The target is an alkaline proteinase inhibitor/outer membrane lipoprotein Omp19 domain-containing protein from Rhodobacterales: MRALLLLLTLATPVRAQDAITADEFQAHVEGRTLTYGAPGQPPYGIEHYFPNRRVIWAFLGSDDCLEGTWHAKGPPESPAICFDYEDDLGPQCWRFFRDGDGLRAEFLGEGGGLTLYELKDEENGLVCGGVGV

The starting binder is an antibody Fv: VH: QITLKESGPTLVKPTQTLTLTCTFSGFSLSTKGVSVSWIRQPPGKALEWLASIGRSDSGTNNPSLKSRLTVTKDTSKNQVVLTMTNMDPVDTATYYCARGRRKGRVPLRFDVWGQGTLVTVSS VL: DIQMTQSPSSLSTSVGDRVTITCRASQGISFLLAWYQQKPGKAPKLLIYAASNLQSGVASRFSGSGSGTDFTFTISSLQPEDVATYFCQQSFNDPYTFGQGTKLEIK

The two are predicted to dock like this:
């Protein structure tokens, strides 16, 4: 009975229902400046989300910012949110999940393993070429 | 195919100025998030980052070298030039140029390196 | 400057063994750590970036983990071609700094 119960618990990973749709992502991010990183660590980066799915990303402390756009790809119920930055290297795709009042982002690129959490800290706005938010 | 190659003198006398050229192909320094860095390795010691230059015409230098470094680029020739003044025997090292990359949320990394050139500083 | 301290400084082990190398930063650097392999007389080769992301074309036996100050690099099953020196590197703040290296040999 215990071995059967252990097999049942191993067979019930609940991950897909936490994924957010493109509309839910847009509603959460549009008009905001979000800080990403690991919990309890210095911020990894900051992204501002403009209307029309435009974005600007910067790593912590950098004034070298990347402008881009985002789009959704794959199944509507569990989409990849893909970012096309001005670096001409093709889209960079993430799957987003709710994490309390914020977001968790899982990298879908080769190697995998990178997870970024929306941090609740208030940050100064981006310091790059007239992006004041 | 992305390549970088270092060229310049292999022997320099103390107090002289070293000039090294990195010639690269397969990418452009006009792309945001792309840079070329100079990194050296003294025999048997750790790598030391020296300088970087990217889209901006001004580069960044390792502050520990007290402005001995100048990094410039010639975009029409796909070249980056390092100038290092007042060379000393402790500056004997293999000097590499490497492409630095940031891609969106993926942080800076040195993903392609030249073969390196050994510069010996002795009288 | 951010100091990067690797352990061990050298390691001798057998083909097929699991290899673990650690890197400690003198302050928090989030995920901003890369691992490089360097064979004698050759340039460094990027293996892992952002602490855990495998660079394109790198064998899946290489992996990395950690955040903050403590990071681990692992070779799941050592192969003869893995004889090299391995370095960590932080990209949190300039000057970007490297660990002193771990020399890996086969018994």
């Amino acid at each position: 009975m215990r071995a059967l119960l252990l097999l049942l618990t191993l067979a019930t990973p609940v991950r897909a229902q936490d994924a957010i749709t493109a509309d839910e992502f847009q509603a959460h991010v549009e008009g905001r400046t979000l800080t990403y990183g690991a919990p309890g660590q210095p911020p990894y980066g900051i992204e501002h989300y403009f209307p029309n799915r435009r974005v600007i990303w910067a790593f912590l402390g950098s004034d070298d910012c990347l402008e881009g756009t985002w789009h959704a790809k794959g199944p509507p119920e569990s989409p990849a949110i893909c970012f096309d930055y001005e670096d001409d290297l093709g889209p960079q795709c993430w799957r987003f999940f709710r994490d309390g009042d914020g977001l968790r982002a899982e990298f879908l690129g080769e190697g995998g393993g990178l997870t970024l959490y929306e941090l609740k800290d208030e940050e100064n706005g981006l310091v790059c070429g007239g992006v004041g938010v | 195919q992305i390549t970088l190659k270092e060229s310049g003198p292999t022997l320099v006398k103390p107090t002289q100025t070293l000039t090294l050229t990195c010639t690269f192909s397969g990418f452009s320094l006009s792309t945001k998030g792309v840079s070329v860095s100079w990194i050296r390795q003294p025999p048997g010691k750790a790598l030391e980052w020296l300088a970087s230059i990217g889209r901006s015409d001004s580069g960044t230098n390792n502050p520990s070298l007290k402005s001995r470094l100048t990094v410039t680029k010639d975009t029409s020739k796909n070249q980056v030039v390092l100038t290092m003044t007042n060379m000393d025997p402790v500056d004997t090292a293999t000097y590499y140029c490497a492409r630095g990359r940031r891609k969106g949320r993926v942080p800076l990394r040195f993903d392609v390196w030249g073969q390196g050139t050994l510069v010996t500083v002795s009288s | 400057d951010i100091q990067m301290t690797q352990s061990p400084s050298s390691l001798s082990t057998s083909v097929g063994d699991r290899v673990t190398i650690t890197c400690r930063a003198s302050q928090g650097i989030s995920f901003l750590l890369a691992w490089y392999q360097q064979k004698p007389g050759k340039a460094p080769k990027l293996l892992i970036y952002a602490a855990s992301n495998l660079q394109s074309g790198v064998a899946s036996r290489f992996s990395g983990s950690g955040s903050g100050t403590d990071f681990t690099f692992t070779i799941s099953s050592l192969q003869p071609e893995d004889v090299a020196t391995y370095f960590c590197q932080q990209s949190f703040n300039d000057p970007y700094t490297f660990g002193q290296g771990t020399k890996l040999e086969i018994k």

Antibody residues carry H: or L: for the heavy or light chain, and unprefixed residues belong to the target. Numbering is sequential along each chain. All structures and binding changes here are computational predictions, not experimental observations.

The site spans several target strands and their neighbouring loops. CDR-H3 lies against an aromatic surface that includes Trp57, Phe59, Trp94 and Phe107, and forms salt bridges with Glu47 and Asp64. CDR-L1 meets Tyr44, Leu114 and Leu116, while CDR-L2 follows the loop from Glu110 to Gly113. Each mutant is compared with the parent sequence, meaning the best design so far.

## L:N53D

This mutant ranks worse than the parent sequence. In CDR-L2, L:Asn53 rests against Phe107 and hydrogen-bonds to the Gly112 backbone. Aspartate loses the amide's ability to donate a hydrogen bond and brings negative charge near Glu110. Either could hurt, though the mutant's structure is too uncertain to tell.

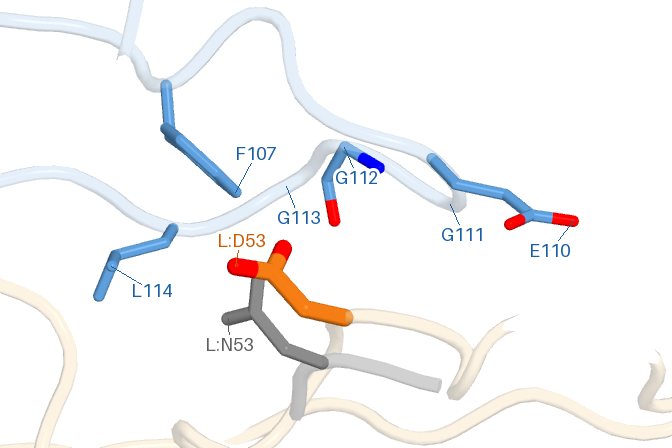
L:N53D, with the old side chain in gray, the new one in orange, and target Phe107 and Glu110 to Leu114 in blue. Dashes in these pictures mark polar contacts in a single prediction; only those that persist from model to model count as bonds in the text.

## H:G104I

H:G104I scores below the parent sequence. H:Gly104, in CDR-H3, hydrogen-bonds to Trp57 through its backbone. The mutant cannot be placed reliably, but a branched side chain may crowd this close approach.

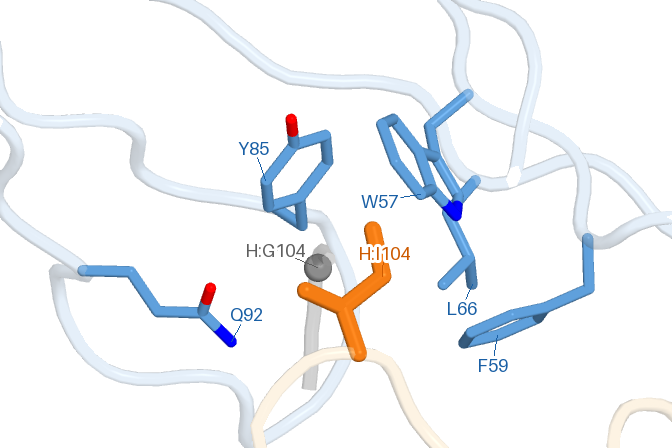
H:G104I among target Trp57, Phe59, Leu66, Tyr85 and Gln92.

## L:G28A and L:Y49R

Together these edits rank about level with the parent sequence, and neither is kept. L:Gly28 only grazes Gln41 and Pro42, as framework residue L:Tyr49 does Phe107 and Glu110. Such peripheral positions may have little to lose, although the new contacts are uncertain.

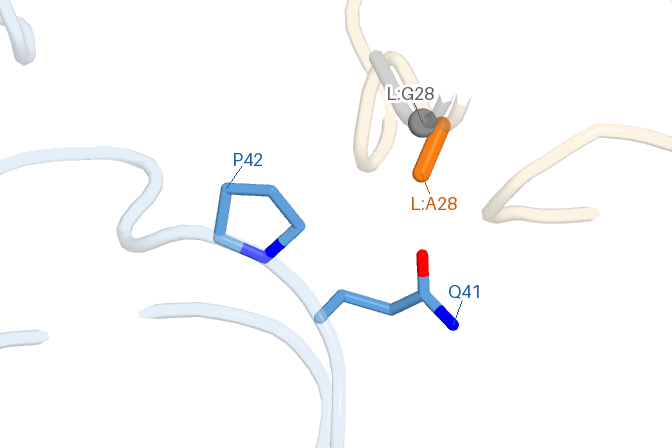
L:G28A beside target Gln41 and Pro42.

## L:L32H

The L:L32H mutant ranks better and becomes the parent sequence. In CDR-L1, L:Leu32 lies against Tyr44. Histidine keeps that contact and also reaches Phe59, while nearby L:Ser30 now meets Tyr44. A flat, polar ring may fit this aromatic pair better than a branched aliphatic chain does.

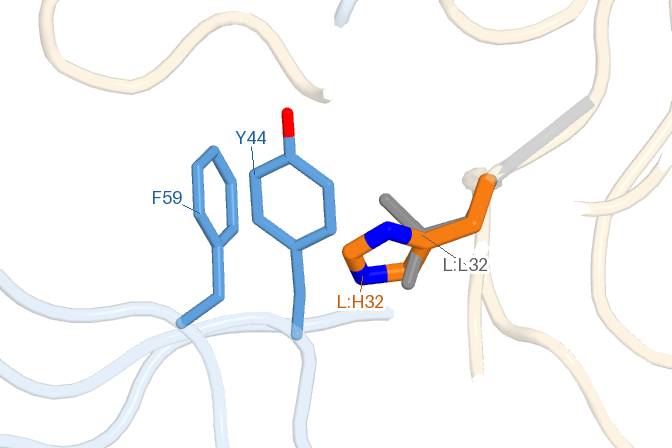
L:L32H with target Tyr44 and Phe59.

## H:P107W

Tryptophan here scores far below the parent sequence. H:Pro107 sits against the same Tyr44 and Phe59. No dependable structure emerges for the mutant, but the edit plausibly both overfills this space and removes proline's restraint on the CDR-H3 backbone.

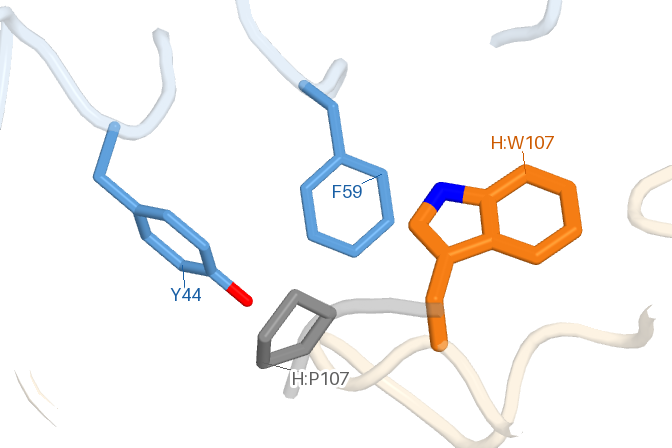
H:P107W next to target Tyr44 and Phe59.

## H:K103Y

H:K103Y leaves the ranking essentially unchanged and is not carried forward. H:Lys103 lies along Leu89 and hydrogen-bonds to its backbone. Tyrosine bonds to the Pro91 backbone instead and packs against Leu89, Gln92 and Phe107, while the main-chain bond to Gln92 persists. The position appears tolerant, and the extra packing brings no predicted advantage.

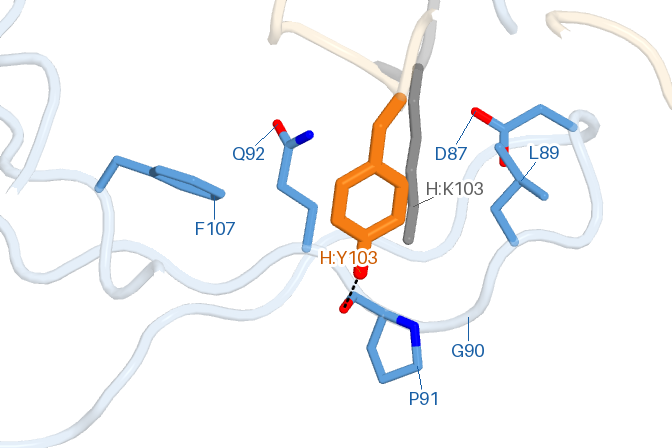
H:K103Y with target Asp87, Leu89 to Gln92, and Phe107.

## H:G104I and L:N53Y

This double mutant ranks far worse. In the parent sequence, the H:Gly104 backbone bonds to Trp57 and Asp87, and L:Asn53 contacts Phe107 and Gly112. The new arrangement cannot be modelled with confidence. H:G104I was already unfavorable alone, and tyrosine may add crowding, but its share is not isolated.

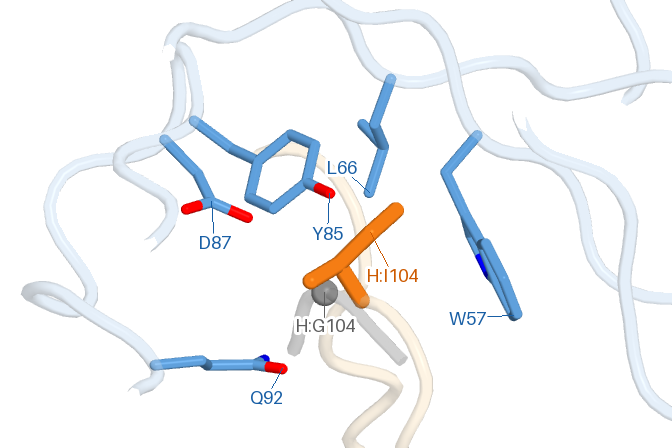
H:G104I among target Trp57, Leu66, Tyr85, Asp87 and Gln92.

## H:G104A

The alanine mutant scores below the parent sequence. Whether glycine's backbone bonds to Trp57 and Asp87 survive is unclear, as the mutant has no trustworthy placement. A penalty for a single methyl group suggests either very little room or a backbone conformation that only glycine adopts easily.

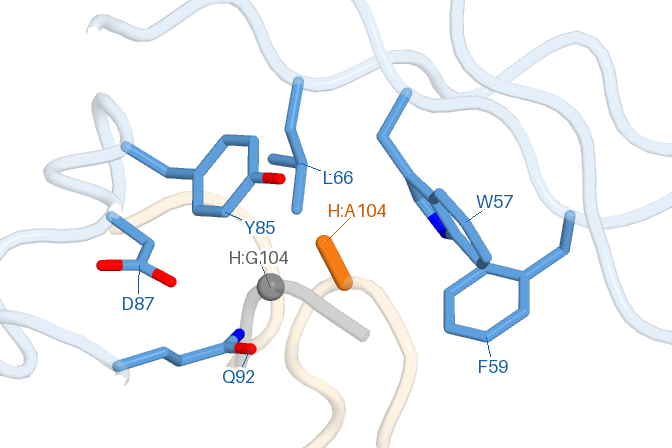
H:G104A with target Trp57, Phe59, Leu66, Tyr85, Asp87 and Gln92.

## H:V106I

H:V106I scores above the parent sequence and is kept alongside L:L32H. Both valine and isoleucine press against Phe107, so no new partner explains the gain. The additional carbon probably fills the existing hydrophobic contact more fully.

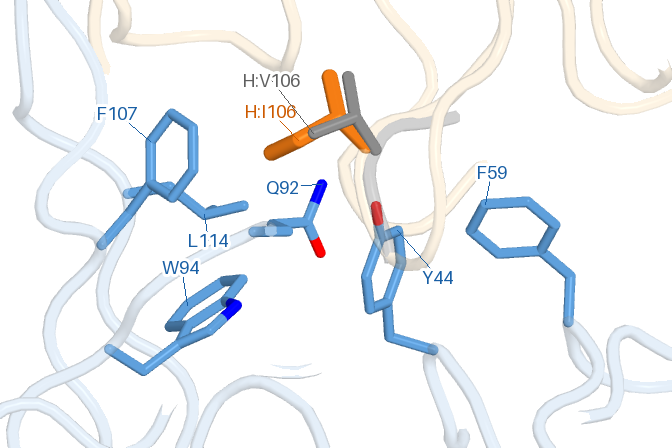
H:V106I amid target Tyr44, Phe59, Gln92, Trp94, Phe107 and Leu114.

## H:R105K and L:N53V

This pair ranks far better, and both edits enter the parent sequence. Like arginine, H:Lys105 forms a salt bridge with Glu47, hydrogen-bonds to Tyr85 and lies against Trp57 and Trp94, with its backbone bonded to Tyr44 and Gln92. It gives up contacts with target Tyr49 and Phe83. A hydrocarbon stem ending in a positive charge suits this mix of aromatic rings and an acid.

L:Val53 loses asparagine's hydrogen bond, made in the preceding parent to the Leu114 backbone. It retains Phe107 and adds packing against Gly111 and Gly112, whose lack of side chains may let it settle close. Framework residues L:Ser67 and L:Gly68 also gain hydrogen bonds to Gln41. Either edit, or both, could account for the improvement.

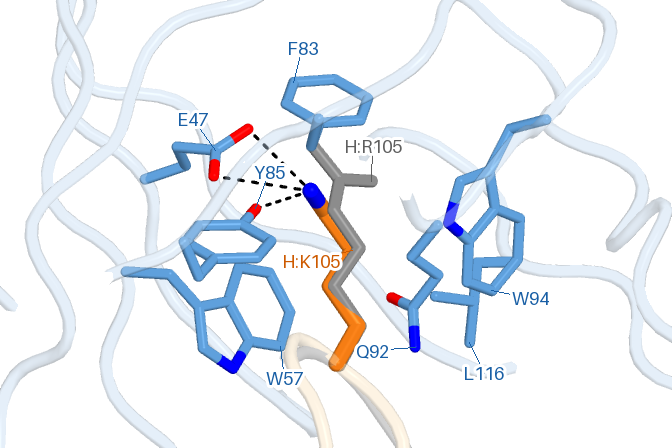
H:R105K with target Glu47, Trp57, Phe83, Tyr85, Gln92, Trp94 and Leu116.

## L:Y49F

This mutant scores about the same as the parent sequence and is set aside. L:Tyr49 only brushes Glu110, and phenylalanine makes no consistent target contact. The hydroxyl group seems to contribute little.

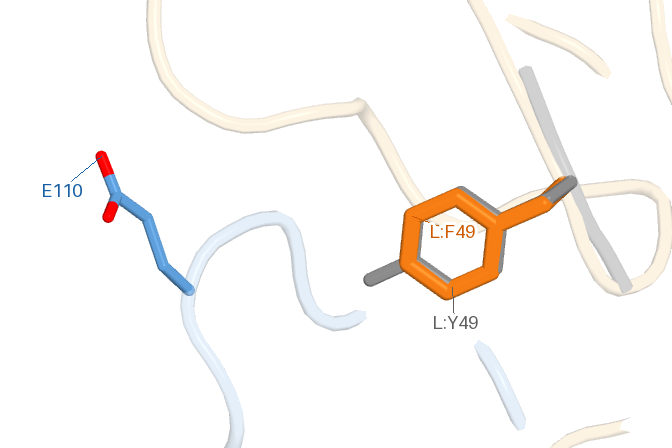
L:Y49F near target Glu110.

## L:L54K

With L:L54K the ranking holds steady, so leucine stays. Both side chains merely skim Glu110, Gly111 and Gly112. Lysine forms no salt bridge with Glu110, a reminder that nearby opposite charges need not pair.

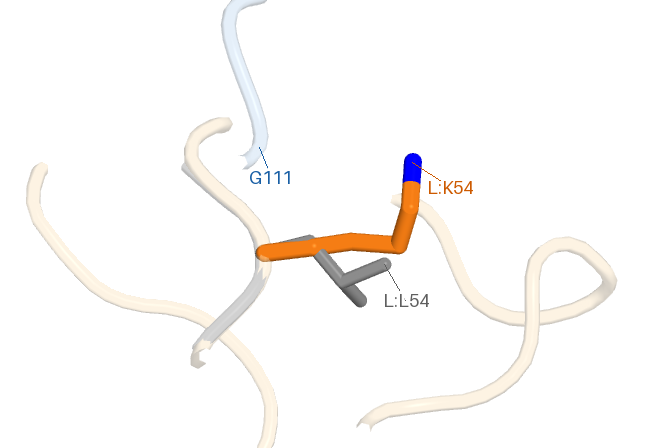
L:L54K beside target Gly111.

## H:G104L

Leucine at this position ranks far worse. In the current parent sequence, H:Gly104 makes only glancing contacts. Leucine packs against Trp57 and Tyr85 and bonds to Gln92 through its backbone, but H:Lys103 and H:Lys105 lose their own backbone bonds to Gln92. The bond from L:Ser67 to Gln41 also disappears. Making room for a side chain seems to displace the loop, which would fit the alanine and isoleucine results too.

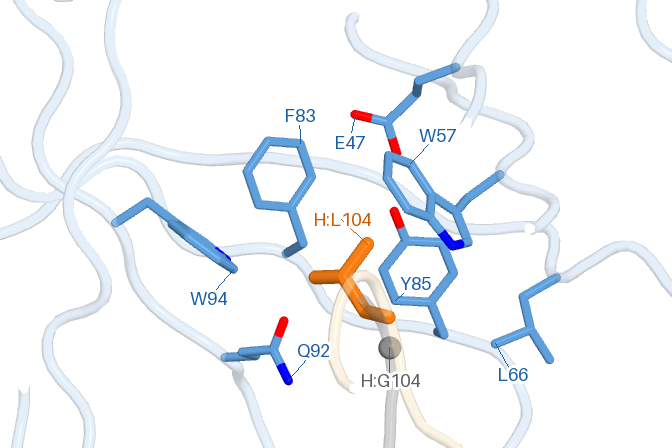
H:G104L among target residues including Trp57, Tyr85, Gln92 and Trp94.

## H:K103N and H:I106Y

The combination scores below the parent sequence. H:Asn103 touches Asp87 and Leu89 but lacks lysine's bond to the Leu89 backbone. H:Tyr106 keeps Phe107 and extends to Leu89 and Gln92. Elsewhere, hydrogen bonds rearrange, H:Lys32 loses its salt bridge with Asp64, and L:Val53 leaves Gly111. The larger ring may shift the fit, though neither edit can be blamed alone.

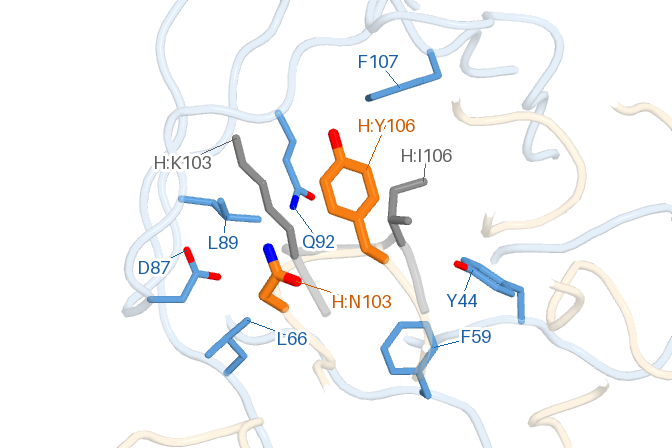
H:K103N and H:I106Y with target residues including Asp87, Leu89, Gln92 and Phe107.

## L:H32F and L:V53H

These edits together rank far worse. L:Phe32 meets Tyr44 and Phe59, as histidine did. L:His53 keeps valine's partners, adds Gly109 and Glu110, and bonds to the backbones of Glu110 and Gly112, while L:Ser67 loses Gln41. The contacts do not readily explain so large a drop, and the two edits' effects cannot be separated.

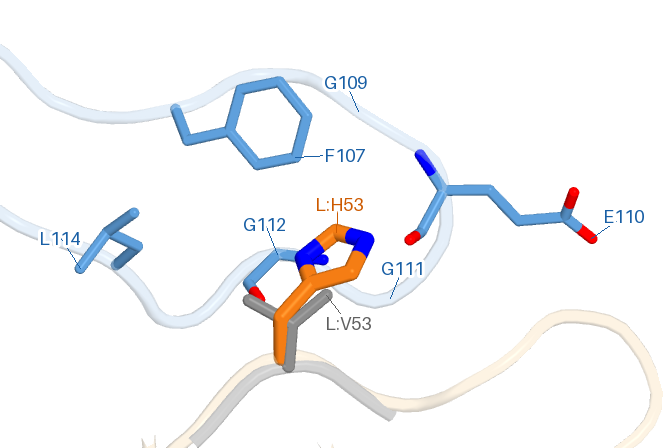
L:V53H against target Phe107, Gly109 to Gly112, and Leu114.

## H:I106Q

H:I106Q scores far below the parent sequence. Glutamine gives up isoleucine's contact with Phe107 and lies against Gln92 instead. CDR-L2 also rearranges its contacts, losing the bond from L:Ser56 to Glu110. A polar amide appears to be a poor replacement for aliphatic packing against Phe107.

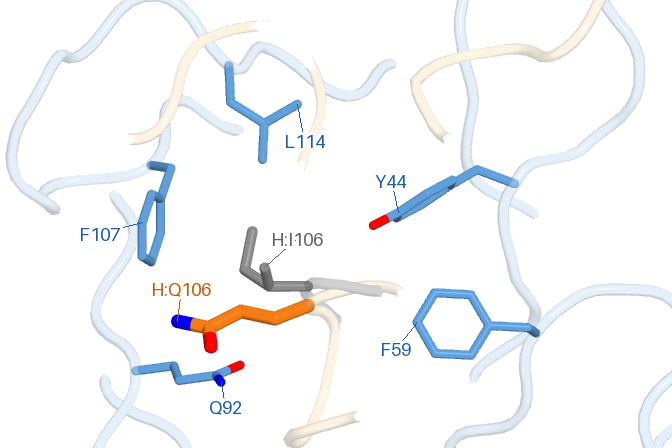
H:I106Q with target Tyr44, Phe59, Gln92, Phe107 and Leu114.

## The final design and what the target favors

The best design carries H:R105K, H:V106I, L:L32H and L:N53V. It ranks far better than the start, and its interface is predicted with confidence.

Its sequence is: VH: QITLKESGPTLVKPTQTLTLTCTFSGFSLSTKGVSVSWIRQPPGKALEWLASIGRSDSGTNNPSLKSRLTVTKDTSKNQVVLTMTNMDPVDTATYYCARGRRKGKIPLRFDVWGQGTLVTVSS VL: DIQMTQSPSSLSTSVGDRVTITCRASQGISFHLAWYQQKPGKAPKLLIYAASVLQSGVASRFSGSGSGTDFTFTISSLQPEDVATYFCQQSFNDPYTFGQGTKLEIK

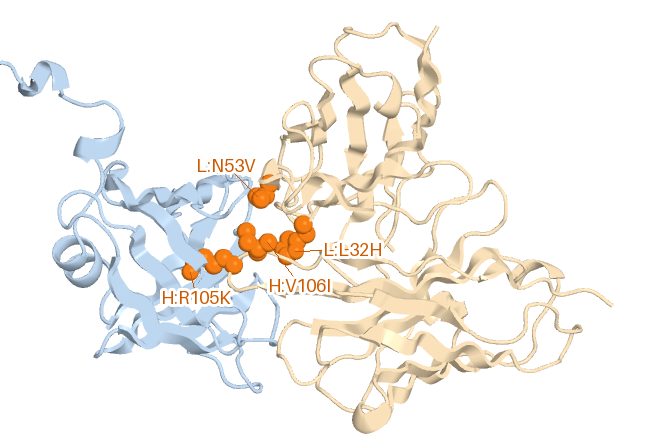
The final complex, with the target in pale blue, the binder in pale orange, and side chains that differ from the start as orange spheres.

The predictions favor a closely fitted CDR-H3. It has glycine at H:104, a positive side chain at H:105 reaching Glu47 beside Trp57 and Trp94, isoleucine at H:106 against Phe107, and proline at H:107 against Phe59. On the light chain, they favor L:His32 beside Tyr44 and Phe59, and compact, nonpolar L:Val53 against the glycine-rich loop, although L:Val53 and H:Lys105 are supported only as a pair. Unedited positions also carry the modelled interface: H:Lys32 and H:Arg102 pair with Asp64, and L:Phe31 covers Leu114 and Leu116.

The predictions disfavor adding a side chain at H:104, glutamine at H:106, tryptophan at H:107 and aspartate at L:53. Rings at L:53 and H:106 also fare poorly, though they appear only in double mutants. Edits at the peripheral positions L:28, L:49 and L:54 make little difference. On this surface, modest changes to side chains already in contact tend to rank better than added bulk.